Mutating an antibody Fv against a clostridial sigma factor

The target, an RNA polymerase sigma factor from Clostridium or possibly one domain of it: MQSKFEQLYDTYYDCVYRYIFVSVKNKRNAEDIIATVFTKIFENEDKIIEVETSKNWVFHIAYNTILDFHRKNSKVIYIENFLDIRSENFGYEGIVSS

The starting binder, an antibody Fv: VH: QVQLQQSDAELVKPGASVKISCKASGYTFYKSTIHWVKQKPEQGLEWIGYIPIALNKIKYNEKFKGKATLTADKSSSTAYMQLNSLTSEDSAVYFCKMSSYGYWGQGTTLTVSS VL: DIVMTQSQKFMSTSLGNRVSVTCKASQNVRKNLAWFQQKPGQSPKTLIYSATNRFSGVPDRFTGSGSGTDFTLTINNVQSEDLAEYFCQQGNNYPETFGGGTKLEIK

The site takes in the target's N-terminal tail and helical stretches spanning Phe5 to Asp14 and Ala35 to Glu45. Binder residues are always marked heavy or light and are numbered sequentially along each chain; other residues belong to the target. All structures and changes in binding here are computed, not measured. Each variant is built on the incumbent, the best design so far, and compared with it.

Is light Gly91Glu predicted to reduce binding to the target? Yes, greatly. Light Gly91, in CDR-L3, only grazes Met1 and Ser3, and with glutamate there the model finds no reliable way to dock the binder. Glycine has no side chain, so a long, charged replacement may simply lack room beside the target's tail. The starting design stays.

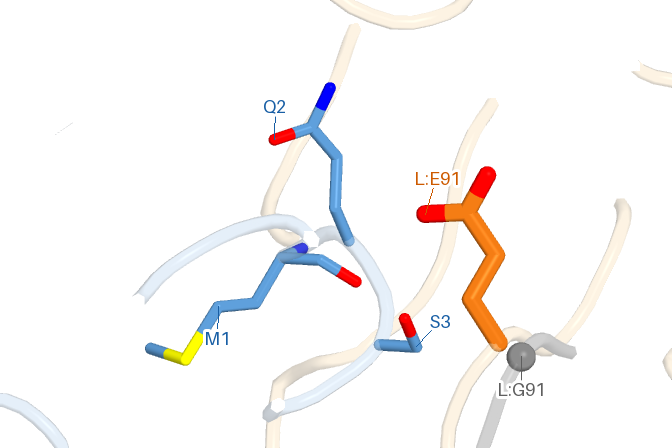
Light Gly91Glu near target Met1, Gln2 and Ser3, with the old side chain gray, the new one orange and target residues blue. Throughout, dashed lines are the polar contacts of just the one model drawn; the text goes by what most predictions agree on, which may be fewer bonds.

Does heavy Tyr30Phe loosen the modelled hold on the target? No, the hold is about the same. In CDR-H1, the tyrosine rests against Tyr13 and hydrogen-bonds to Asp14. Phenylalanine keeps the ring contact but lacks the hydroxyl, which suggests that this hydrogen bond adds little. The mutation is not kept.

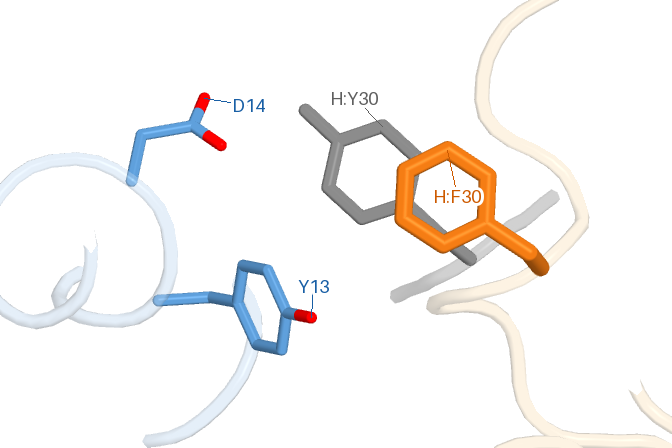
Heavy Tyr30Phe beside target Tyr13 and Asp14.

Is the heavy Lys31Trp + light Lys31Val variant predicted to improve on the incumbent? No, it is a large step backward, with no trustworthy pose. Heavy Lys31, in CDR-H1, lies against Tyr13 and forms a salt bridge with Asp14, a charge pairing tryptophan cannot supply. Light Lys31, in CDR-L1, has no stable contact with the target. The heavy mutation is the likelier cause, though the two are not separated.

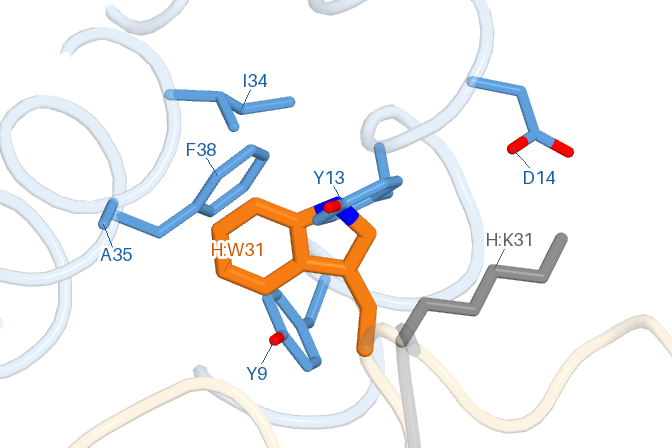
Heavy Lys31Trp, laid onto the earlier design's pose, near target Tyr9, Tyr13 and Asp14.

Does heavy Tyr50Trp + light Tyr94Phe reduce predicted binding? Yes, sharply, and the docking becomes uncertain. Heavy Tyr50, in CDR-H2, sits against Phe5, Glu6 and Phe42, where a larger ring may fit poorly. Light Tyr94, in CDR-L3, hydrogen-bonds to Glu45, which phenylalanine's side chain cannot do. Either change could be responsible, and both tyrosines stay.

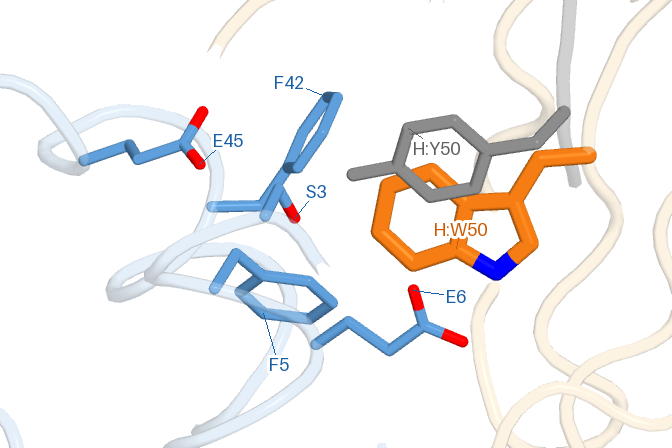
Heavy Tyr50Trp among target Phe5, Glu6 and Phe42.

Does light Glu96His weaken the computed hold? No, the hold becomes firmer. The CDR-L3 glutamate sits close to Glu6, one negative charge facing another. Histidine makes no lasting target contact, so the gain probably comes from relieving that repulsion. Nearby, heavy Ser100 takes over from heavy Ser99 in hydrogen-bonding to Glu6, using both side chain and backbone, and heavy Tyr101 settles against Gln2. This variant becomes the incumbent.

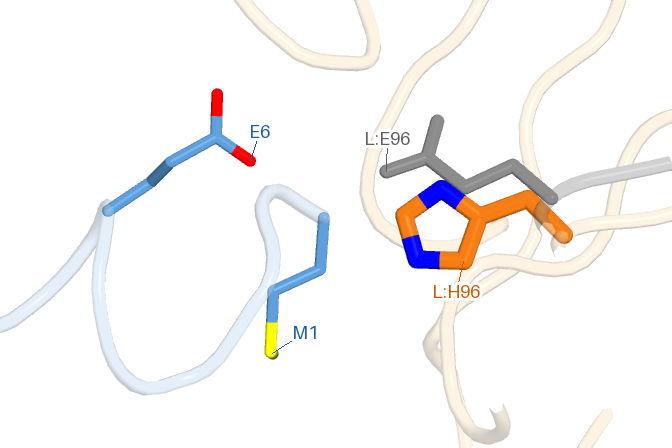
Light Glu96His near target Met1 and Glu6.

Is heavy Tyr50Trp + heavy Tyr101Lys expected to beat the incumbent? No, it is a step backward. Tryptophan touches the same Phe5, Glu6 and Phe42 as the tyrosine it replaces. In CDR-H3, however, lysine gives up the contacts of heavy Tyr101 with Met1 and Gln2, and the hydrogen bonds from heavy Ser100 to Glu6 disappear. A looser grip on the target's N-terminal end may explain the result, but the tryptophan could also contribute.

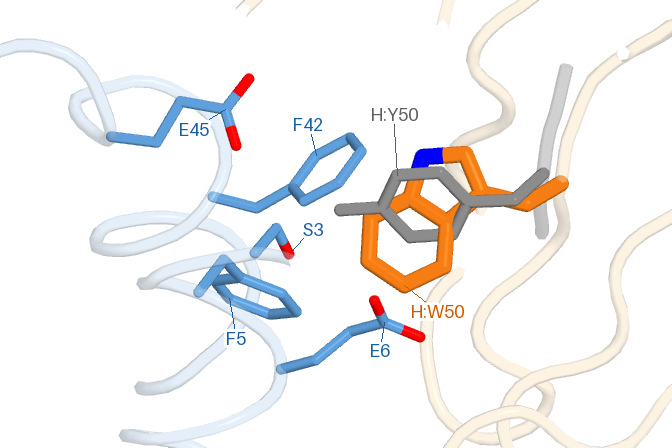
Heavy Tyr50Trp with target Ser3, Phe5, Glu6 and Phe42.

Is heavy Lys31Arg + heavy Pro52Val predicted to reduce binding? No, it increases it. Arginine preserves the contact with Tyr13 and the salt bridge to Asp14. In CDR-H2, proline touches Phe5 and Phe42 in the incumbent, while valine also reaches Tyr9, plausibly filling this aromatic patch better. Heavy Ser99 regains its bond to Glu6, although heavy Tyr30, Tyr50 and Lys57 lose contact with Tyr13, Phe5 and Thr39, respectively. The gain belongs to the pair, and both mutations are carried forward.

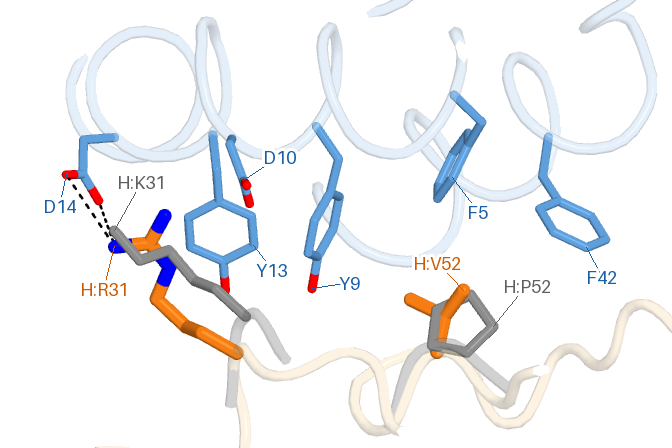
Heavy Lys31Arg + heavy Pro52Val with target Phe5, Tyr9, Tyr13, Asp14 and Phe42.

Does light Ala34Ile + light Tyr94Asp loosen the modelled hold? Yes, the hold is reduced. Isoleucine in CDR-L1 touches Met1, just as alanine does. Light Tyr94 by now lies against both Ser3 and Glu45 and hydrogen-bonds to each; aspartate loses these contacts and puts a negative charge beside Glu45. That seems the likelier source of the loss, which a new salt bridge from heavy Lys59 to Glu45 does not offset.

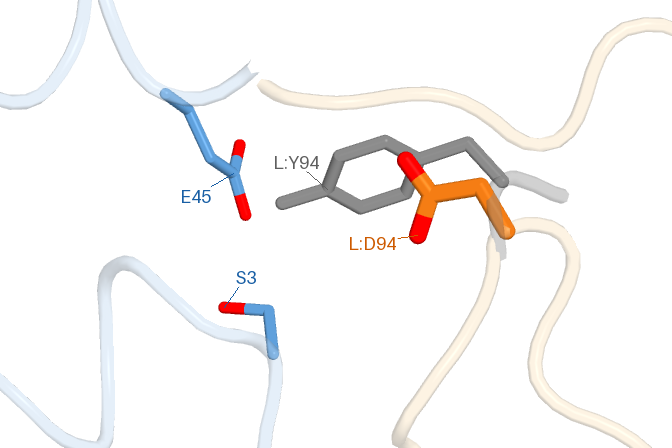
Light Tyr94Asp beside target Ser3 and Glu45.

Is the heavy Leu55Val variant a predicted improvement on the incumbent? No, it falls behind. Leucine extends from CDR-H2 to Phe5, Ala35 and Phe38, whereas the shorter valine reaches only Ala35. Heavy Lys57 recovers its contact with Thr39, but this hydrophobic surface appears to need the length of leucine, which stays.

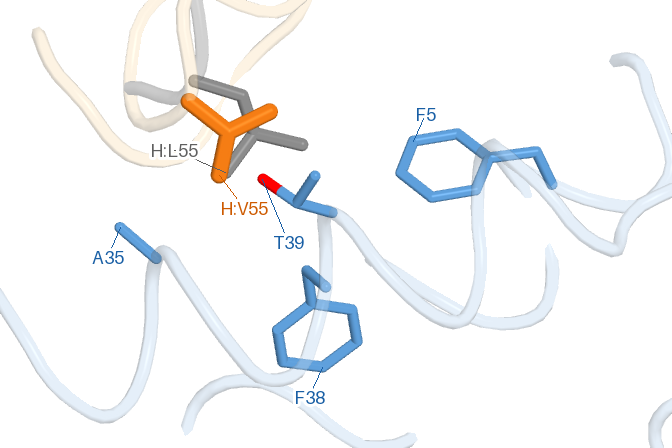
Heavy Leu55Val near target Phe5, Ala35, Phe38 and Thr39.

Does heavy Arg31Trp + light Arg30Asp reduce predicted binding? Yes, by a wide margin. Tryptophan lies against Tyr13 and Ile34 and makes a backbone hydrogen bond to Tyr9, but the salt bridge to Asp14 is gone. In CDR-L1, aspartate loses light Arg30's salt bridge to Glu50, along with its unfavorable approach to Lys4. Heavy Lys59 pairs with Glu45 again. The added contacts seem not to repay the lost charge pairs, though the cost cannot be divided between the mutations.

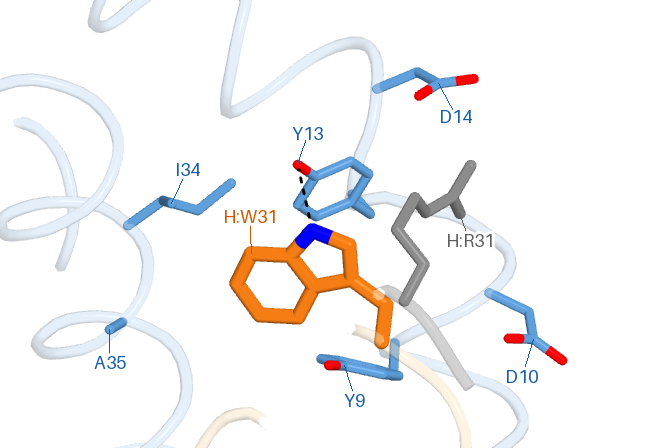
Heavy Arg31Trp near target Tyr9, Tyr13, Asp14 and Ile34.

Does light Arg30Pro weaken the computed hold? No, it is essentially unaffected. Proline makes no persistent target contact, so the attraction to Glu50 and the repulsion from Lys4 vanish together and may roughly cancel. This points to heavy Trp31 as the main problem in the previous variant, although aspartate could carry a cost that proline does not. The incumbent keeps its arginine.

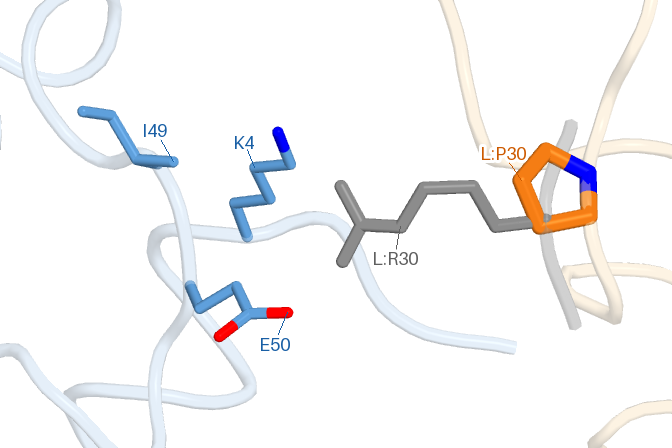
Light Arg30Pro near target Lys4, Ile49 and Glu50.

Is heavy Val52Met expected to improve on the incumbent? No, it is far worse, and the binder can no longer be placed with confidence. Valine nestles among Phe5, Tyr9 and Phe42. Methionine is also hydrophobic, but longer and more flexible. Since both proline and valine are accommodated, this space probably calls for a compact side chain.

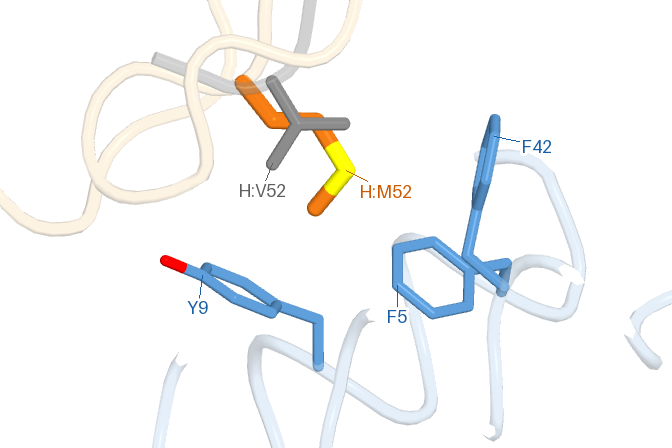
Heavy Val52Met among target Phe5, Tyr9 and Phe42.

Is heavy Ala54Leu + heavy Ile58Ala predicted to reduce binding? No, it increases it. Both lie in CDR-H2. Heavy Ala54 only brushes Tyr9 and Ala35, while leucine packs properly against Tyr9; heavy position 58 skims Phe42 with either side chain. Heavy Arg31 gains a backbone hydrogen bond to Tyr9 and heavy Lys59 a salt bridge to Glu45, while heavy Leu55 leaves Phe5 and heavy Lys57 loses a salt bridge to Glu43. Better coverage of Tyr9 is a plausible reason, though neither mutation is tested alone. Both enter the incumbent.

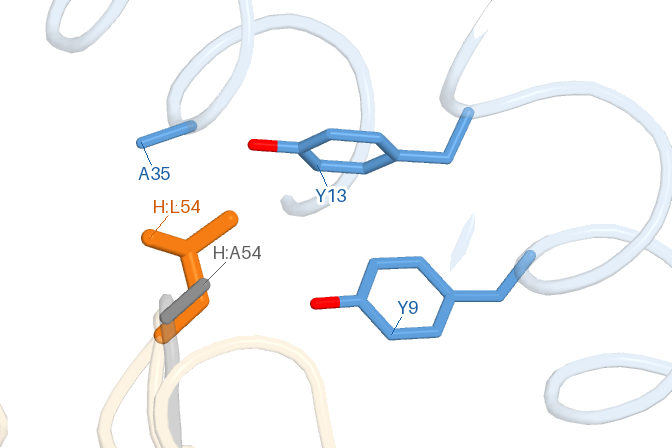
Heavy Ala54Leu near target Tyr9, Tyr13 and Ala35.

Does heavy Lys59Asp loosen the modelled hold? Yes, severely. This CDR-H2 lysine lays its long chain against Phe42 and pairs its charge with Glu45. Aspartate loses the packing and turns attraction into repulsion, which likely drives the decline. Heavy Tyr50 also lets go of Ser3 and Phe42. The backbone bond to Tyr9 shifts from heavy Arg31 to heavy Tyr30, and heavy His35 presses against Glu6, without rescuing the variant.

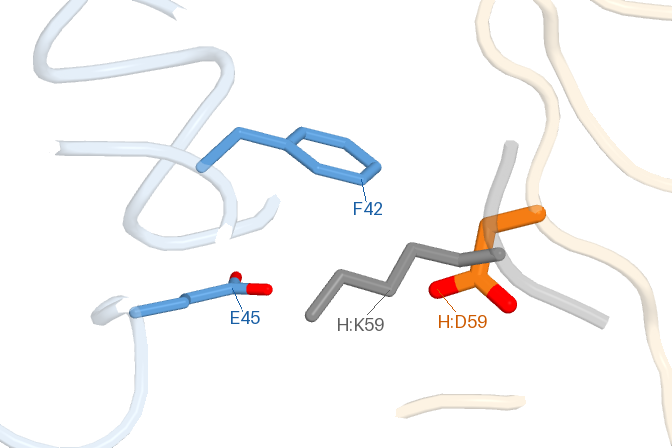
Heavy Lys59Asp beside target Phe42 and Glu45.

Is the heavy Val52Tyr + heavy Ala58Ile variant predicted to surpass the incumbent? No, it is a long way behind and has no dependable pose. Isoleucine merely restores what earlier incumbents carried at heavy position 58, on the fringe of Phe42. Suspicion therefore falls on tyrosine, which, like methionine, is probably too large for the space among Phe5, Tyr9 and Phe42.

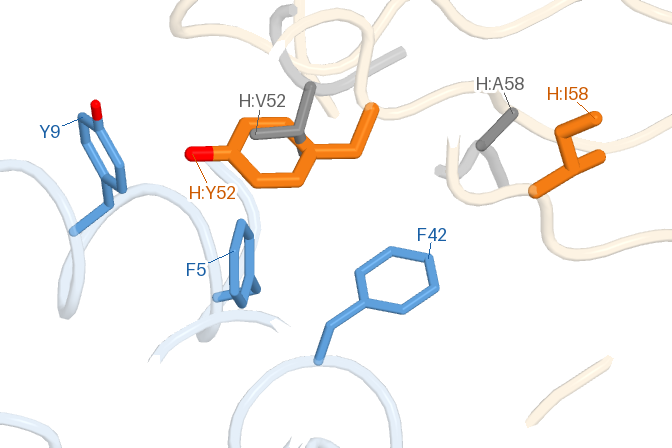
Heavy Val52Tyr + heavy Ala58Ile with target Phe5, Tyr9 and Phe42.

Does heavy Thr33Pro + heavy Leu55Tyr reduce predicted binding? Yes, greatly, leaving no convincing docked structure. Heavy Thr33, in CDR-H1, touches Glu6 and hydrogen-bonds to it; proline has no hydroxyl and constrains the backbone. Heavy Leu55 now fits against Ala35, Phe38 and Phe42, where tyrosine may be too bulky. Either could be enough, and neither is kept.

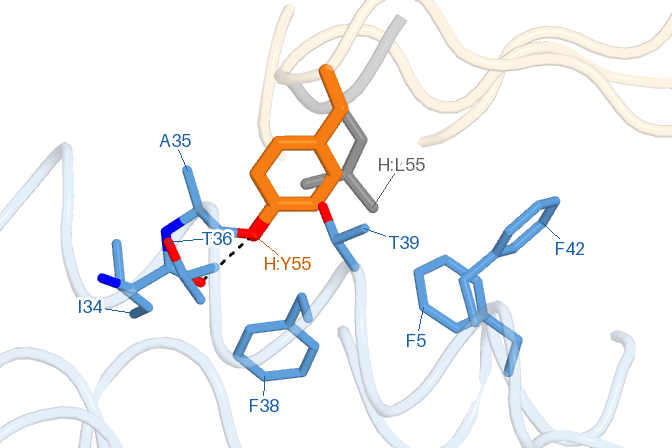
Heavy Leu55Tyr near target Ala35, Phe38, Thr39 and Phe42.

Does heavy Tyr50Lys + light Gln89Trp weaken the computed hold? Yes, substantially. Lysine retains tyrosine's hydrogen bond to Ser3 and contact with Phe42, but no longer rests on Glu6. In CDR-L3, tryptophan keeps glutamine's contact with Met1 and adds Gln2. New contacts form elsewhere with Gln7, Asp10 and Thr39, yet heavy Thr33 loses its bond to Glu6, heavy Val52 leaves Tyr9, and heavy Lys59 parts from Glu45. The pair seems to shift the binder off more valuable contacts, and the incumbent stands.

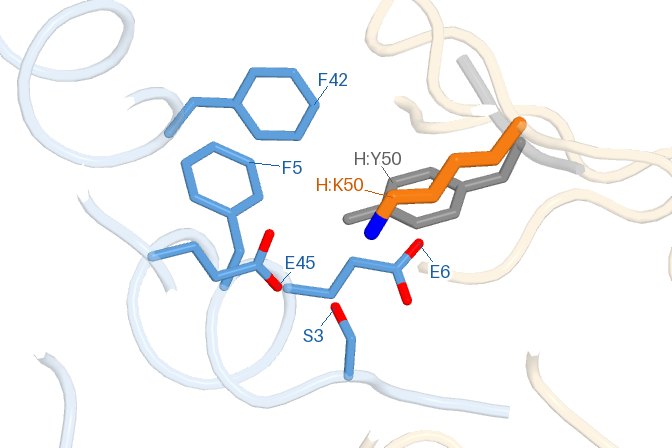
Heavy Tyr50Lys near target Ser3, Glu6, Phe42 and Glu45.

The best design overall carries light Glu96His and heavy Lys31Arg + Pro52Val + Ala54Leu + Ile58Ala. It is predicted to bind far better than the start, with a confidently modelled interface.

Its sequence: VH: QVQLQQSDAELVKPGASVKISCKASGYTFYRSTIHWVKQKPEQGLEWIGYIVILLNKAKYNEKFKGKATLTADKSSSTAYMQLNSLTSEDSAVYFCKMSSYGYWGQGTTLTVSS VL: DIVMTQSQKFMSTSLGNRVSVTCKASQNVRKNLAWFQQKPGQSPKTLIYSATNRFSGVPDRFTGSGSGTDFTLTINNVQSEDLAEYFCQQGNNYPHTFGGGTKLEIK

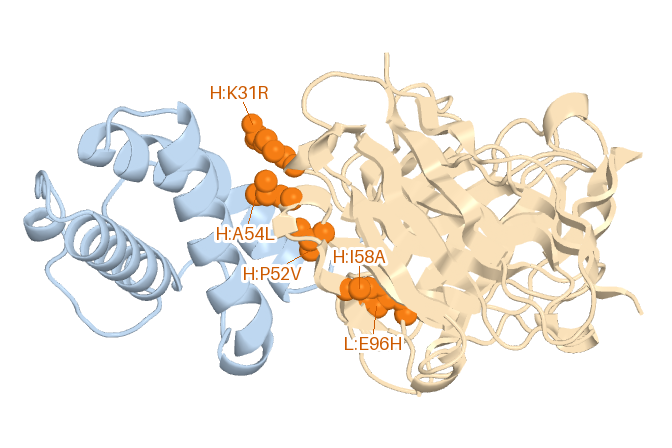
The whole final complex, with the target pale blue, the binder pale orange and side chains that differ from the start as orange spheres.

On the hydrophobic patch formed by Phe5, Tyr9, Ala35, Phe38 and Phe42, the predictions favor closely sized aliphatic side chains: compact valine at heavy 52 and leucine at heavy 54 and 55. At the acidic edges they favor long, positive side chains, with arginine or lysine at heavy 31 for Asp14 and lysine at heavy 59 for Glu45.

The favored designs also surround Glu6 with hydrogen-bond donors from heavy Thr33, His35 and Ser99, and cover Met1 with light Asn32 and Gln89. They keep tyrosines at heavy 50 and light 94 to bond with Ser3, the latter also with Glu45, although neither tyrosine is replaced on its own. The hydroxyl of heavy Tyr30 and the charge of light Arg30 appear dispensable.

Above all, the predictions argue against acidic side chains near Glu6 or Glu45, as at light 96, light 94 and heavy 59. They also disfavor glutamate in place of light Gly91, long or bulky residues at heavy 52, a shorter side chain at heavy 55, and probably tryptophan at heavy 31.